Interface Mutations in a Nanobody against an ASCH Domain-Containing Protein

The target is an ASCH domain-containing protein from Micrococcaceae, and the sequence shown may be only one domain of it. The binder is a nanobody of 122 residues. All structures and outcomes here, including every statement about binding, are computed predictions and not measurements. Residues are numbered sequentially along each chain as shown.

Target sequence: MKALTVRQPWAWAIISGAKTVENRTRRTHHRGRIAIHVAKRPDPDAIWDQEAIPANFGNVIGTVEIVGCHHADDCARHLTRKEGPYTEHCSPFANPDAWHWELAGARPVTPFPATGKLGLWQIDMEETPS

Starting binder sequence: QVQLVESGGGLVQAGASLRLSCAASGSYSDGLITIMGWYRQAPGKQRELVAAIITFINRTNYADSVKGRFTISRDRAKNMVYLQMNSLKPEDTAVYYCNFELHYLGEREDSWGQGTQVTVSS

Modelled complex:
Amino acid sequence: MKALTVRQPWAWAIISGAKTVENRTRRTHHRGRIAIHVAKRPDPDAIWDQEAIPANFGNVIGTVEIVGCHHADDCARHLTRKEGPYTEHCSPFANPDAWHWELAGARPVTPFPATGKLGLWQIDMEETPS
Amino acid sequence: QVQLVESGGGLVQAGASLRLSCAASGSYSDGLITIMGWYRQAPGKQRELVAAIITFINRTNYADSVKGRFTISRDRAKNMVYLQMNSLKPEDTAVYYCNFELHYLGEREDSWGQGTQVTVSS
């Protein structure tokens, strides 16, 4: 399975289901389920409730599916309201001047340690049907 | 369970200001409220997003129709969310709803208030 290393609180935001877009400097052609691994260092510019959000530094905390990828300049779906309370924009988490990796079907796992790497990296992880 | 109560609506003239308040009560179990938002629904129209806050960072989003006129804010200590509405127009006439998105273990749960009427006369 592929894995992606993400800084807190964004790794938690992905696995919670709140963050459906990951901002990256590079596009991906990968599609399918990936593991979310928590970076050792959190985002220094984020303020977050560390008592409510477990740190889980250096752990895999869940899986999510990459279902698409587009550049912020091509976020045409931000121009008109579609459906639901937050479909007016690509995502409230989307950044300008970035590649938006589209995420769906986030699922938590019991956290376990792993050594992270840059970009999409290979983790030895059993597939489970759930 | 989270219960939301909006207040501060009313009848005003075009160009006036109003401040809506949203009070949250009840228990926050194991989840976290991740997004707080204001929505509105005019008669015969779909409910639309007006403004949102991502609670664990300082990020706000606005509908294009309200940018520069409306400001969403929160008071963490009082568990309150506000919508400051300036330069009101007749097209802002709607029922305004407060919404909290709670996320826990990949599950999303929305809490909605009953709404507060805003009417803007020309």

The target site combines a helical stretch containing Pro9, Trp10, Trp12, Ala13 and Ser16 with two loop regions, one around Ile47 to Ile53 and the other from Arg81 to Asn95. Much of this surface is greasy or aromatic, with charges at Asp49, Arg81, Glu83 and Glu88. In the starting binder, CDR1 places Leu32 on target Trp12 and Ile53, Thr34 on Trp12 and Ala18, and Ile35 on Phe93. CDR2 supplies Ile54, Phe56, Ile57, Arg59 and Asn61, while His103 of CDR3 meets the end of the helix. Each variant below is compared with the working design, meaning the best binder so far.

The first variant carries leucine 32 to arginine, in CDR1. Leu32 rests against target Trp12 and Ile53. The variant shows essentially unchanged predicted binding, and the working design stays as it is. Arg32 has no steady contact with the target, and binder Arg59 loses a hydrogen bond to the backbone of Phe93. Leu49 gains contact with Tyr86, which may help offset the losses.

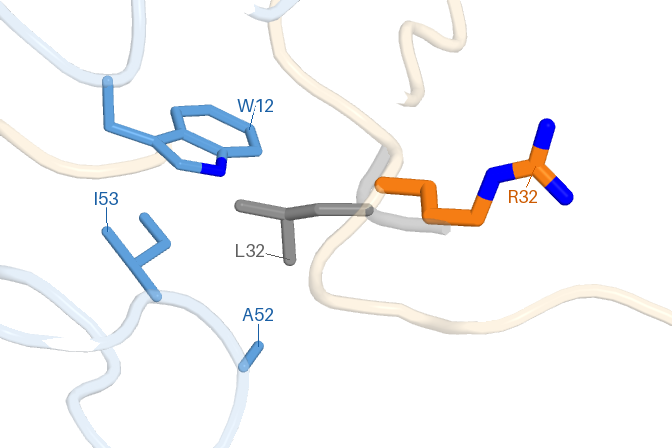
Leucine 32 to arginine in close-up, with the old side chain gray, the new one orange, and target residues Trp12, Ala52 and Ile53 blue. Only one of the repeated predictions is pictured each time, with dashes for its possible hydrogen bonds; a bond that most other predictions lack is treated as absent in the text.

The next variant combines isoleucine 57 to valine in CDR2 with arginine 108 to lysine in CDR3. Ile57 touches target Trp10 and Ala46; Arg108 has no steady contact. Predicted binding by this variant resembles that of the working design, which is retained. Val57 sits against Pro9 and Trp10, and Lys108 remains without steady contact. Both mutations are conservative, one keeping a greasy side chain and the other a positive charge, which probably explains the small effect.

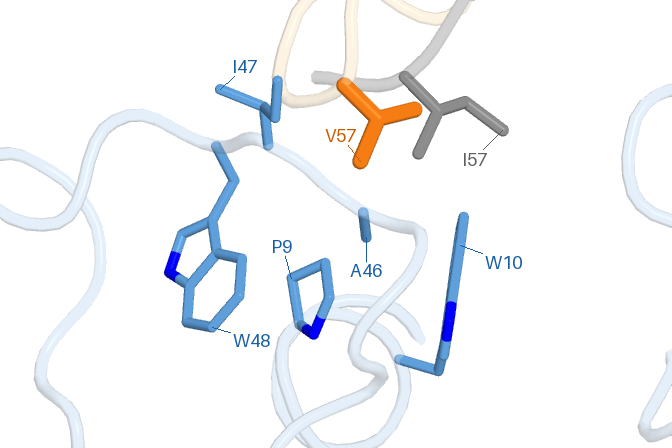
Isoleucine 57 to valine, shown with target residues Pro9, Trp10, Ala46, Ile47 and Trp48.

Isoleucine 35 to glutamine and phenylalanine 56 to leucine are then introduced together. Ile35 in CDR1 touches target Phe93, while Phe56 in CDR2 reaches Pro9, Trp10, Ala13, Trp48 and Phe93. In silico, the pair should lower affinity for the target, and it is not carried forward. The model gives no reliable placement for the variant, so its new contacts cannot be read. A polar glutamine may suit the greasy surroundings poorly, but the two mutations are not separated here.

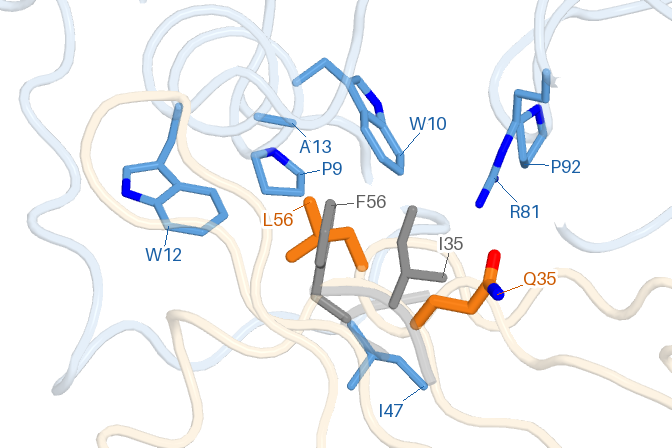
Phenylalanine 56 to leucine and isoleucine 35 to glutamine, shown with target residues Pro9, Trp10, Trp12, Ala13, Ile47, Arg81 and Pro92.

Isoleucine 35 to valine tests a smaller change at the same CDR1 position, where the isoleucine lies against target Phe93. With this mutation alone, the binder is expected to bind less tightly, and the working design keeps Ile35. No trustworthy arrangement emerges for Val35. Since valine is also greasy but smaller, lost contact area is a plausible cause.

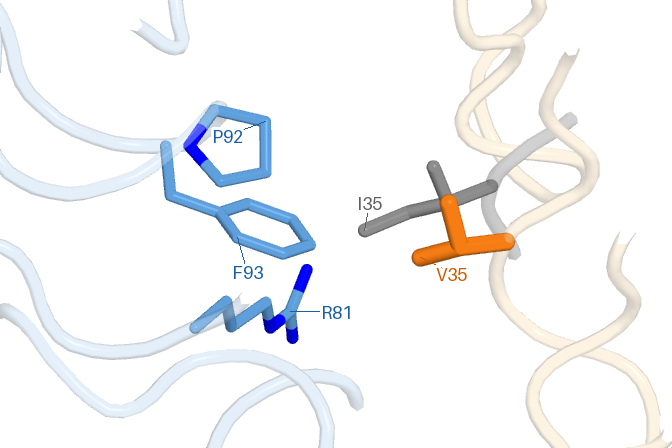
Isoleucine 35 to valine, shown with target residues Arg81, Pro92 and Phe93.

Another double variant pairs arginine 59 to tyrosine in CDR2 with arginine 108 to tyrosine in CDR3. Arg59 hydrogen-bonds to the backbone of target Pro92 and Phe93 and to Asn95; Arg108 has no steady contact. The variant shows much poorer predicted binding and is set aside. Neither tyrosine can be placed with confidence. Loss of the hydrogen bonds made by Arg59 is a likely contributor, although this pair cannot divide the blame.

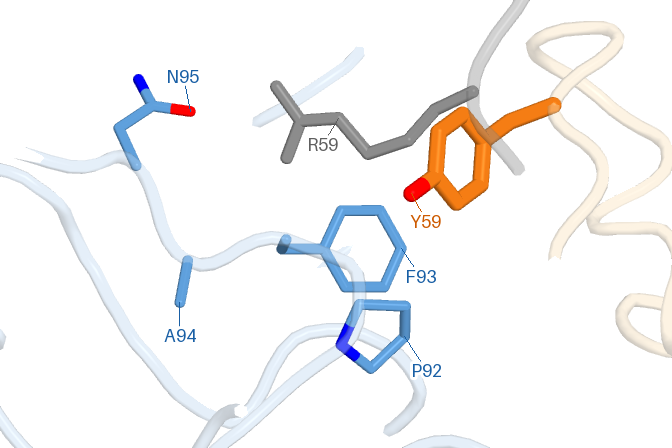
Arginine 59 to tyrosine, shown with target residues Pro92, Phe93, Ala94 and Asn95.

Isoleucine 54 to valine in CDR2 is next combined with histidine 103 to tyrosine in CDR3. Ile54 touches target Pro92 and Phe93, and His103 sits on Ser16, Gly17 and Ala18. Predicted binding by this variant far surpasses that of the previous best, so both mutations enter the working design. Val54 keeps its two contacts and adds Trp10, while Tyr103 meets the same three residues as the histidine. The larger aromatic ring of tyrosine may cover more of that surface, but the contacts do not fully explain so large a gain, nor show which mutation drives it.

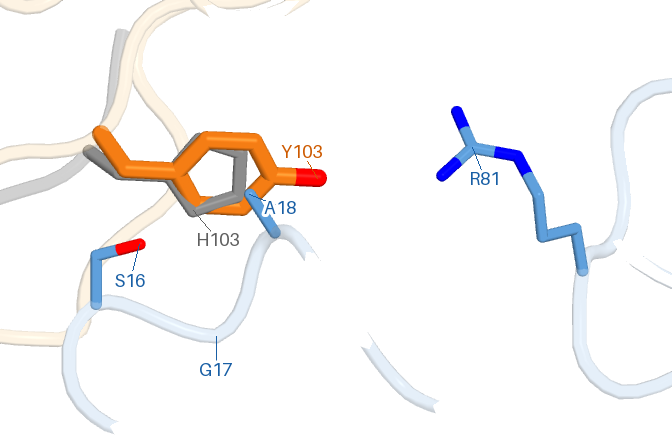
Histidine 103 to tyrosine, shown with target residues Ser16, Gly17, Ala18 and Arg81.

From this new working design, threonine 34 to serine in CDR1 accompanies isoleucine 57 to arginine in CDR2. Thr34 contacts target Trp12 and Ala18, and Ile57 contacts Trp10 and Ala46. In silico, the pair should lower affinity for the target sharply, and neither mutation is kept. The variant's contacts remain unresolved. Putting a charge where a greasy side chain met Trp10 is the more drastic change and may be the main problem, but that is not isolated.

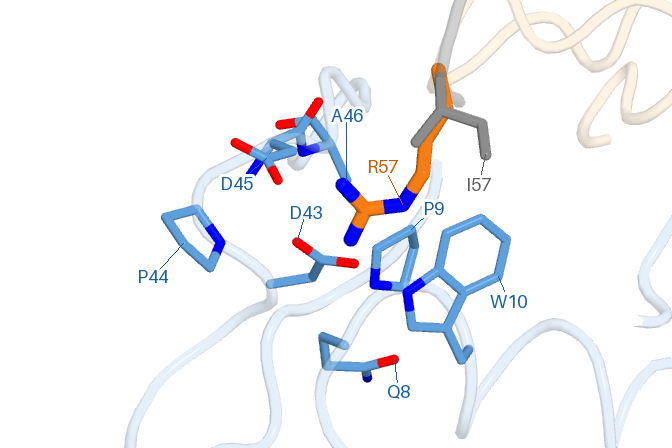
Isoleucine 57 to arginine, with the variant laid onto the earlier design's pose and target residues Gln8, Pro9, Trp10, Asp43, Pro44, Asp45 and Ala46 shown.

Arginine 59 to valine and tyrosine 103 to valine come together in the following variant. Arg59 hydrogen-bonds to the backbone of target Phe93 and to Asn95, while Tyr103 covers Ser16, Gly17 and Ala18. With both mutations, the binder is expected to bind far less tightly, and the working design is unchanged. No dependable contacts are available for either valine. Valine's side chain cannot hydrogen-bond as arginine's does, and it is smaller than tyrosine, so either loss could matter.

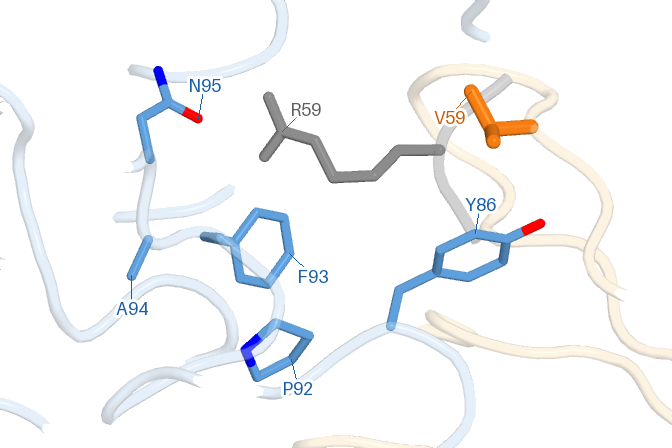
Arginine 59 to valine, shown with target residues Tyr86, Pro92, Phe93, Ala94 and Asn95.

Asparagine 61 to leucine is made alone, at the end of CDR2. Asn61 rests on target Tyr86. The variant shows better predicted binding and becomes the working design. Leu61 now lies against Pro92. Swapping a polar side chain for a greasy one probably suits this proline-rich, aromatic edge.

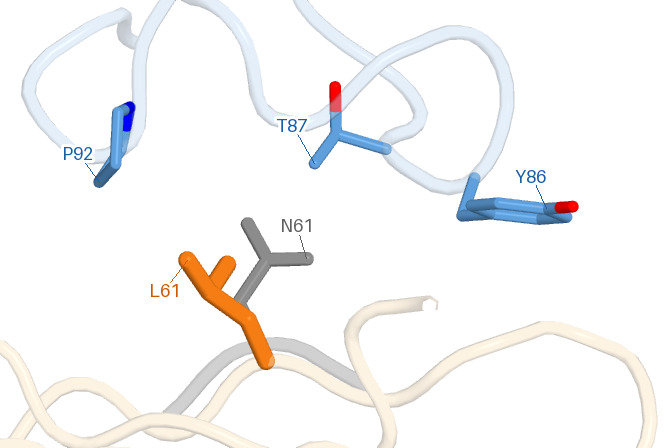
Asparagine 61 to leucine, shown with target residues Tyr86, Thr87 and Pro92.

Phenylalanine 56 to leucine returns, this time with tyrosine 103 to aspartate. In the working design, Phe56 touches target Pro9, Trp10, Trp12, Trp48 and Ile53 and shares a backbone-to-backbone hydrogen bond with Ile47; Tyr103 contacts Trp12, Ser16, Gly17 and Ala18. Predicted binding by this variant trails that of the working design by a wide margin, so Phe56 and Tyr103 remain. Its pose is too uncertain to interpret. Replacing an aromatic ring with a small, charged aspartate may be costly at position 103, though Leu56 could also contribute.

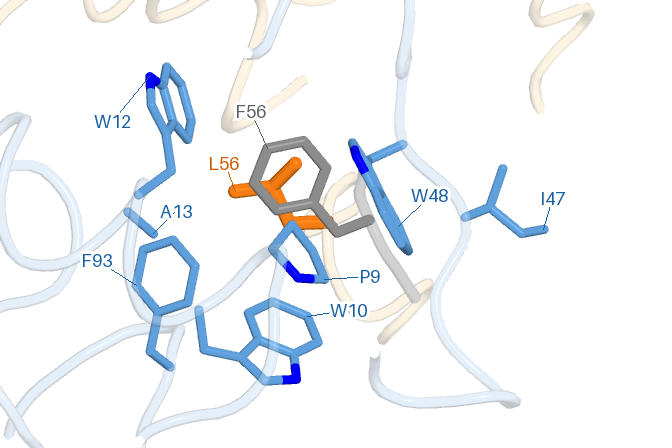
Phenylalanine 56 to leucine, shown with target residues Pro9, Trp10, Trp12, Ala13, Ile47, Trp48 and Phe93.

Glycine 31 to asparagine is tried alone in CDR1, where the glycine makes only slight contact with target Asp49, Ala52 and Ile53. In silico, this mutation should lower affinity for the target greatly, and Gly31 is retained. Asn31 does touch Ala52, but the whole pose shifts: Leu32 loses Trp12 and Ala52, and Ile35 loses Pro92. The added bulk may disturb its neighbors more than its own contact repays.

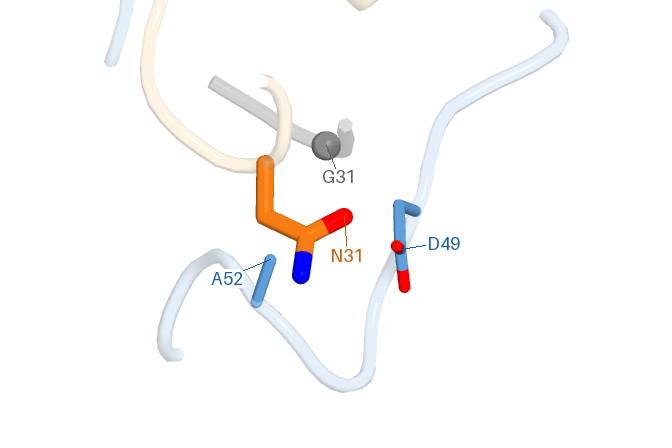
Glycine 31 to asparagine, shown with target residues Asp49 and Ala52.

Asparagine 58 to histidine and arginine 59 to leucine change adjacent CDR2 positions. Asn58 lightly contacts target Ile47; Arg59 hydrogen-bonds to the backbone of Pro92 and Ala94 and to Asn95. With the two mutations, the binder is expected to bind far less tightly, and they are dropped. His58 meets Ile47 more fully, but Leu59 only grazes Pro92, and the shifted pose costs Leu32 and Thr34 their contacts with Trp12. The lost hydrogen bonds of Arg59 offer a reasonable explanation, with His58 not excluded.

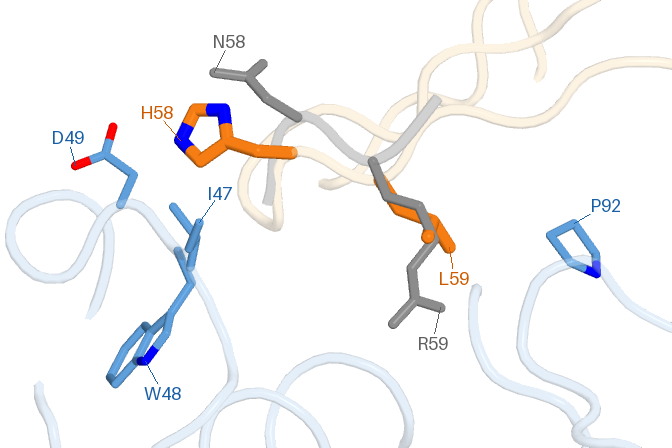
Arginine 59 to leucine and asparagine 58 to histidine, with the old binder laid onto the new pose and target residues Ile47, Trp48, Asp49 and Pro92 shown.

Arginine 108 to aspartate reverses a charge in CDR3, at a position without steady contact with the target. The variant shows much poorer predicted binding, and Arg108 stays. The new pose is unreliable. Nothing in the contacts explains the size of the drop, particularly as target Arg81 lies nearby and might be expected to favor a negative charge.

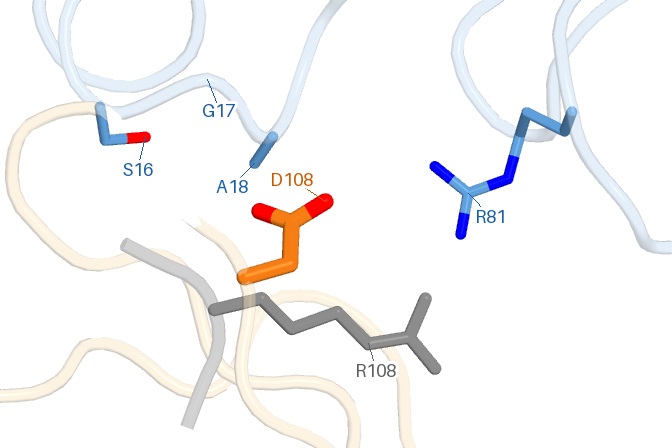
Arginine 108 to aspartate, with the variant laid onto the earlier design's pose and target residues Ser16, Gly17, Ala18 and Arg81 shown.

Glycine 31 to asparagine now appears together with phenylalanine 56 to leucine. Gly31 again makes slight contact with target Asp49, Ala52 and Ile53, while Phe56 touches Pro9, Trp10, Trp12, Trp48 and Ile53 and pairs with Ile47 through the backbone. Predicted binding by this variant surpasses that of the working design, and both mutations are carried forward. The pose shifts: Asn31 touches Ala52, and Leu56 contacts Asp49, Ala52 and Ile53, with a backbone-to-backbone hydrogen bond to Asp49. Ile33 gains Ala13, Ile35 gains Pro85, and Tyr39 hydrogen-bonds to the backbone of Gly84. Because Asn31 with Phe56 fares badly, the smaller leucine may make room for a pose that accommodates the asparagine.

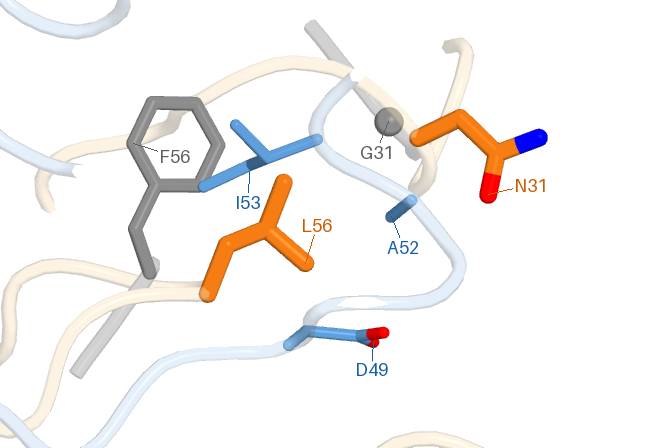
Phenylalanine 56 to leucine and glycine 31 to asparagine, with the old binder laid onto the new pose and target residues Asp49, Ala52 and Ile53 shown.

Arginine 59 to tyrosine is next made by itself. Arg59 lies against target Trp10 and hydrogen-bonds to the backbone of Pro92 and to Asn95. In silico, the mutation should lower affinity for the target greatly, so the arginine remains. Tyr59 keeps Trp10 and the bond to the Pro92 backbone and adds Phe93, but loses Asn95. Losing that polar contact probably hurts, as may the accompanying loss of Tyr39's contacts with Glu83 and Gly84.

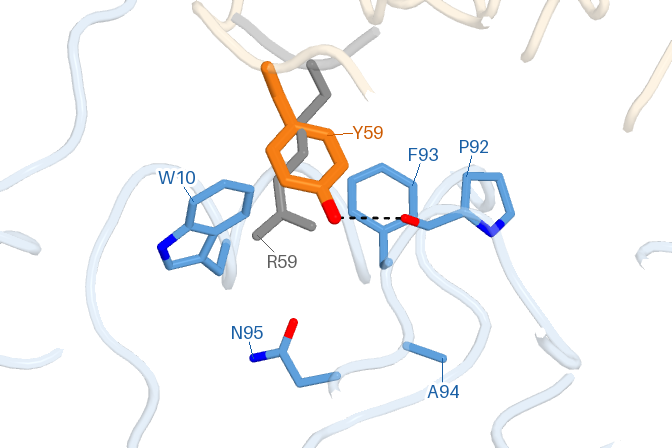
Arginine 59 to tyrosine, shown with target residues Trp10, Pro92, Phe93, Ala94 and Asn95.

Isoleucine 33 to valine in CDR1 is paired with asparagine 58 to glycine in CDR2. Ile33 touches target Trp12 and Ala13; Asn58 contacts Ile47 and also bonds to it backbone to backbone. With these mutations, the binder is expected to bind far less tightly, and the working design is kept. Val33 moves to Ser16 and Ala18, while Gly58 retains only the backbone bond. Framework Arg47 also loses its salt bridge with Glu83. Reduced side-chain contact at both positions may contribute, with no way to apportion it.

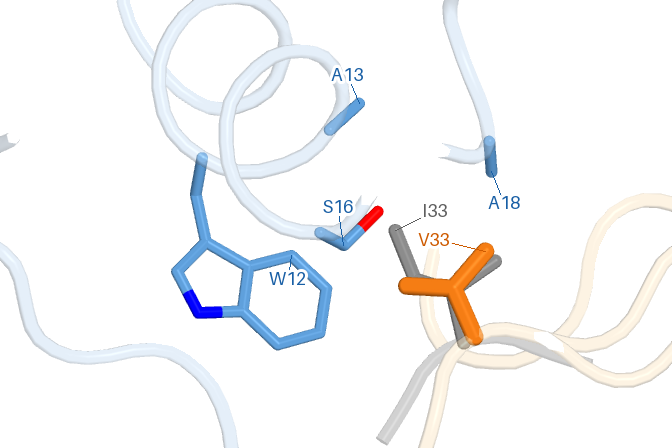
Isoleucine 33 to valine, shown with target residues Trp12, Ala13, Ser16 and Ala18.

Arginine 108 to glutamate offers another acidic residue in CDR3. Arg108 now lies against target Arg81, a pairing of like charges. The variant shows poorer predicted binding, and Arg108 is retained. Glu108 does form a salt bridge with Arg81, yet Tyr39 loses Glu83 and its hydrogen bond to the Gly84 backbone. Those losses may outweigh the improved charge match.

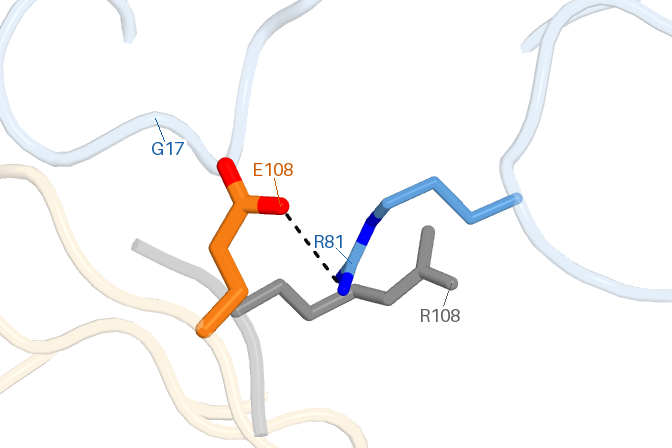
Arginine 108 to glutamate, shown with target residues Gly17 and Arg81.

Valine 54 to alanine and leucine 56 to tyrosine are introduced together in CDR2. Val54 touches target Pro92 and Phe93; Leu56 contacts Asp49, Ala52 and Ile53 and holds the backbone bond to Asp49. Predicted binding by this variant falls far short of that of the working design, which is unchanged. Ala54 has no steady contact, Tyr56 turns to Phe93, and the pose shifts, removing Tyr39 from Glu83 and Gly84. Alanine is probably too small to replace valine's contacts, but the effect of Tyr56 is not separable.

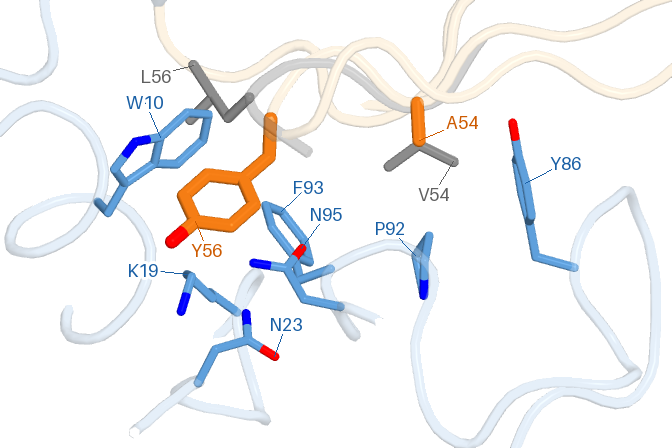
Leucine 56 to tyrosine and valine 54 to alanine, with the old binder laid onto the new pose and target residues Trp10, Lys19, Asn23, Tyr86, Pro92, Phe93 and Asn95 shown.

The overall best design therefore carries asparagine 31, valine 54, leucine 56, leucine 61 and tyrosine 103. Its predicted binding is far better than that of the starting binder, and its interface is modelled with confidence.

Final binder sequence: QVQLVESGGGLVQAGASLRLSCAASGSYSDNLITIMGWYRQAPGKQRELVAAIVTLINRTLYADSVKGRFTISRDRAKNMVYLQMNSLKPEDTAVYYCNFELYYLGEREDSWGQGTQVTVSS

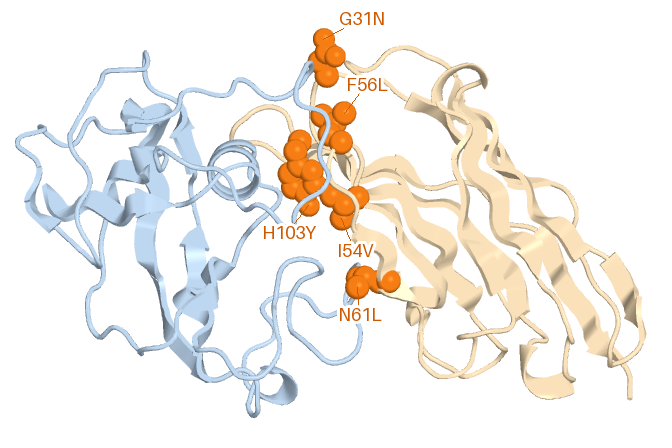
The whole final complex, with the target pale blue, the binder pale orange, and the side chains that differ from the start shown as orange spheres.

Taken together, the predictions favor a binder that lays greasy side chains across the target's helix and proline-rich loop while keeping a few well-placed polar contacts. At position 35, isoleucine is preferred to the smaller valine, and at 61 leucine is preferred to asparagine; both comparisons stand on single mutations. Valine at 54 and tyrosine at 103 belong to the best design, but they arrive together, so their separate value is unknown. Position 57 tolerates valine alongside a conservative change elsewhere, whereas arginine there appears only in a much weaker pair.

Arginine 59 is the clearest polar requirement. It reaches Asn95 and the backbone of Pro92, and tyrosine alone is a poor substitute; valine and leucine also fail, though in company. Positions 31 and 56 need to be considered together: asparagine 31 is predicted to be harmful beside phenylalanine 56 but favorable beside leucine 56. Leucine 56 without asparagine 31 is seen only with other mutations, so its own effect remains open.

Acidic residues at 108 are best avoided, even with target Arg81 close by, which shows that a sensible charge pairing does not guarantee a better prediction. Position 32 is more forgiving, since arginine there changes little in the starting binder. Finally, the predictions favor preserving the framework contacts of Tyr39 with Glu83 and Gly84, which are lost in several of the weaker variants, although that association does not prove the cause.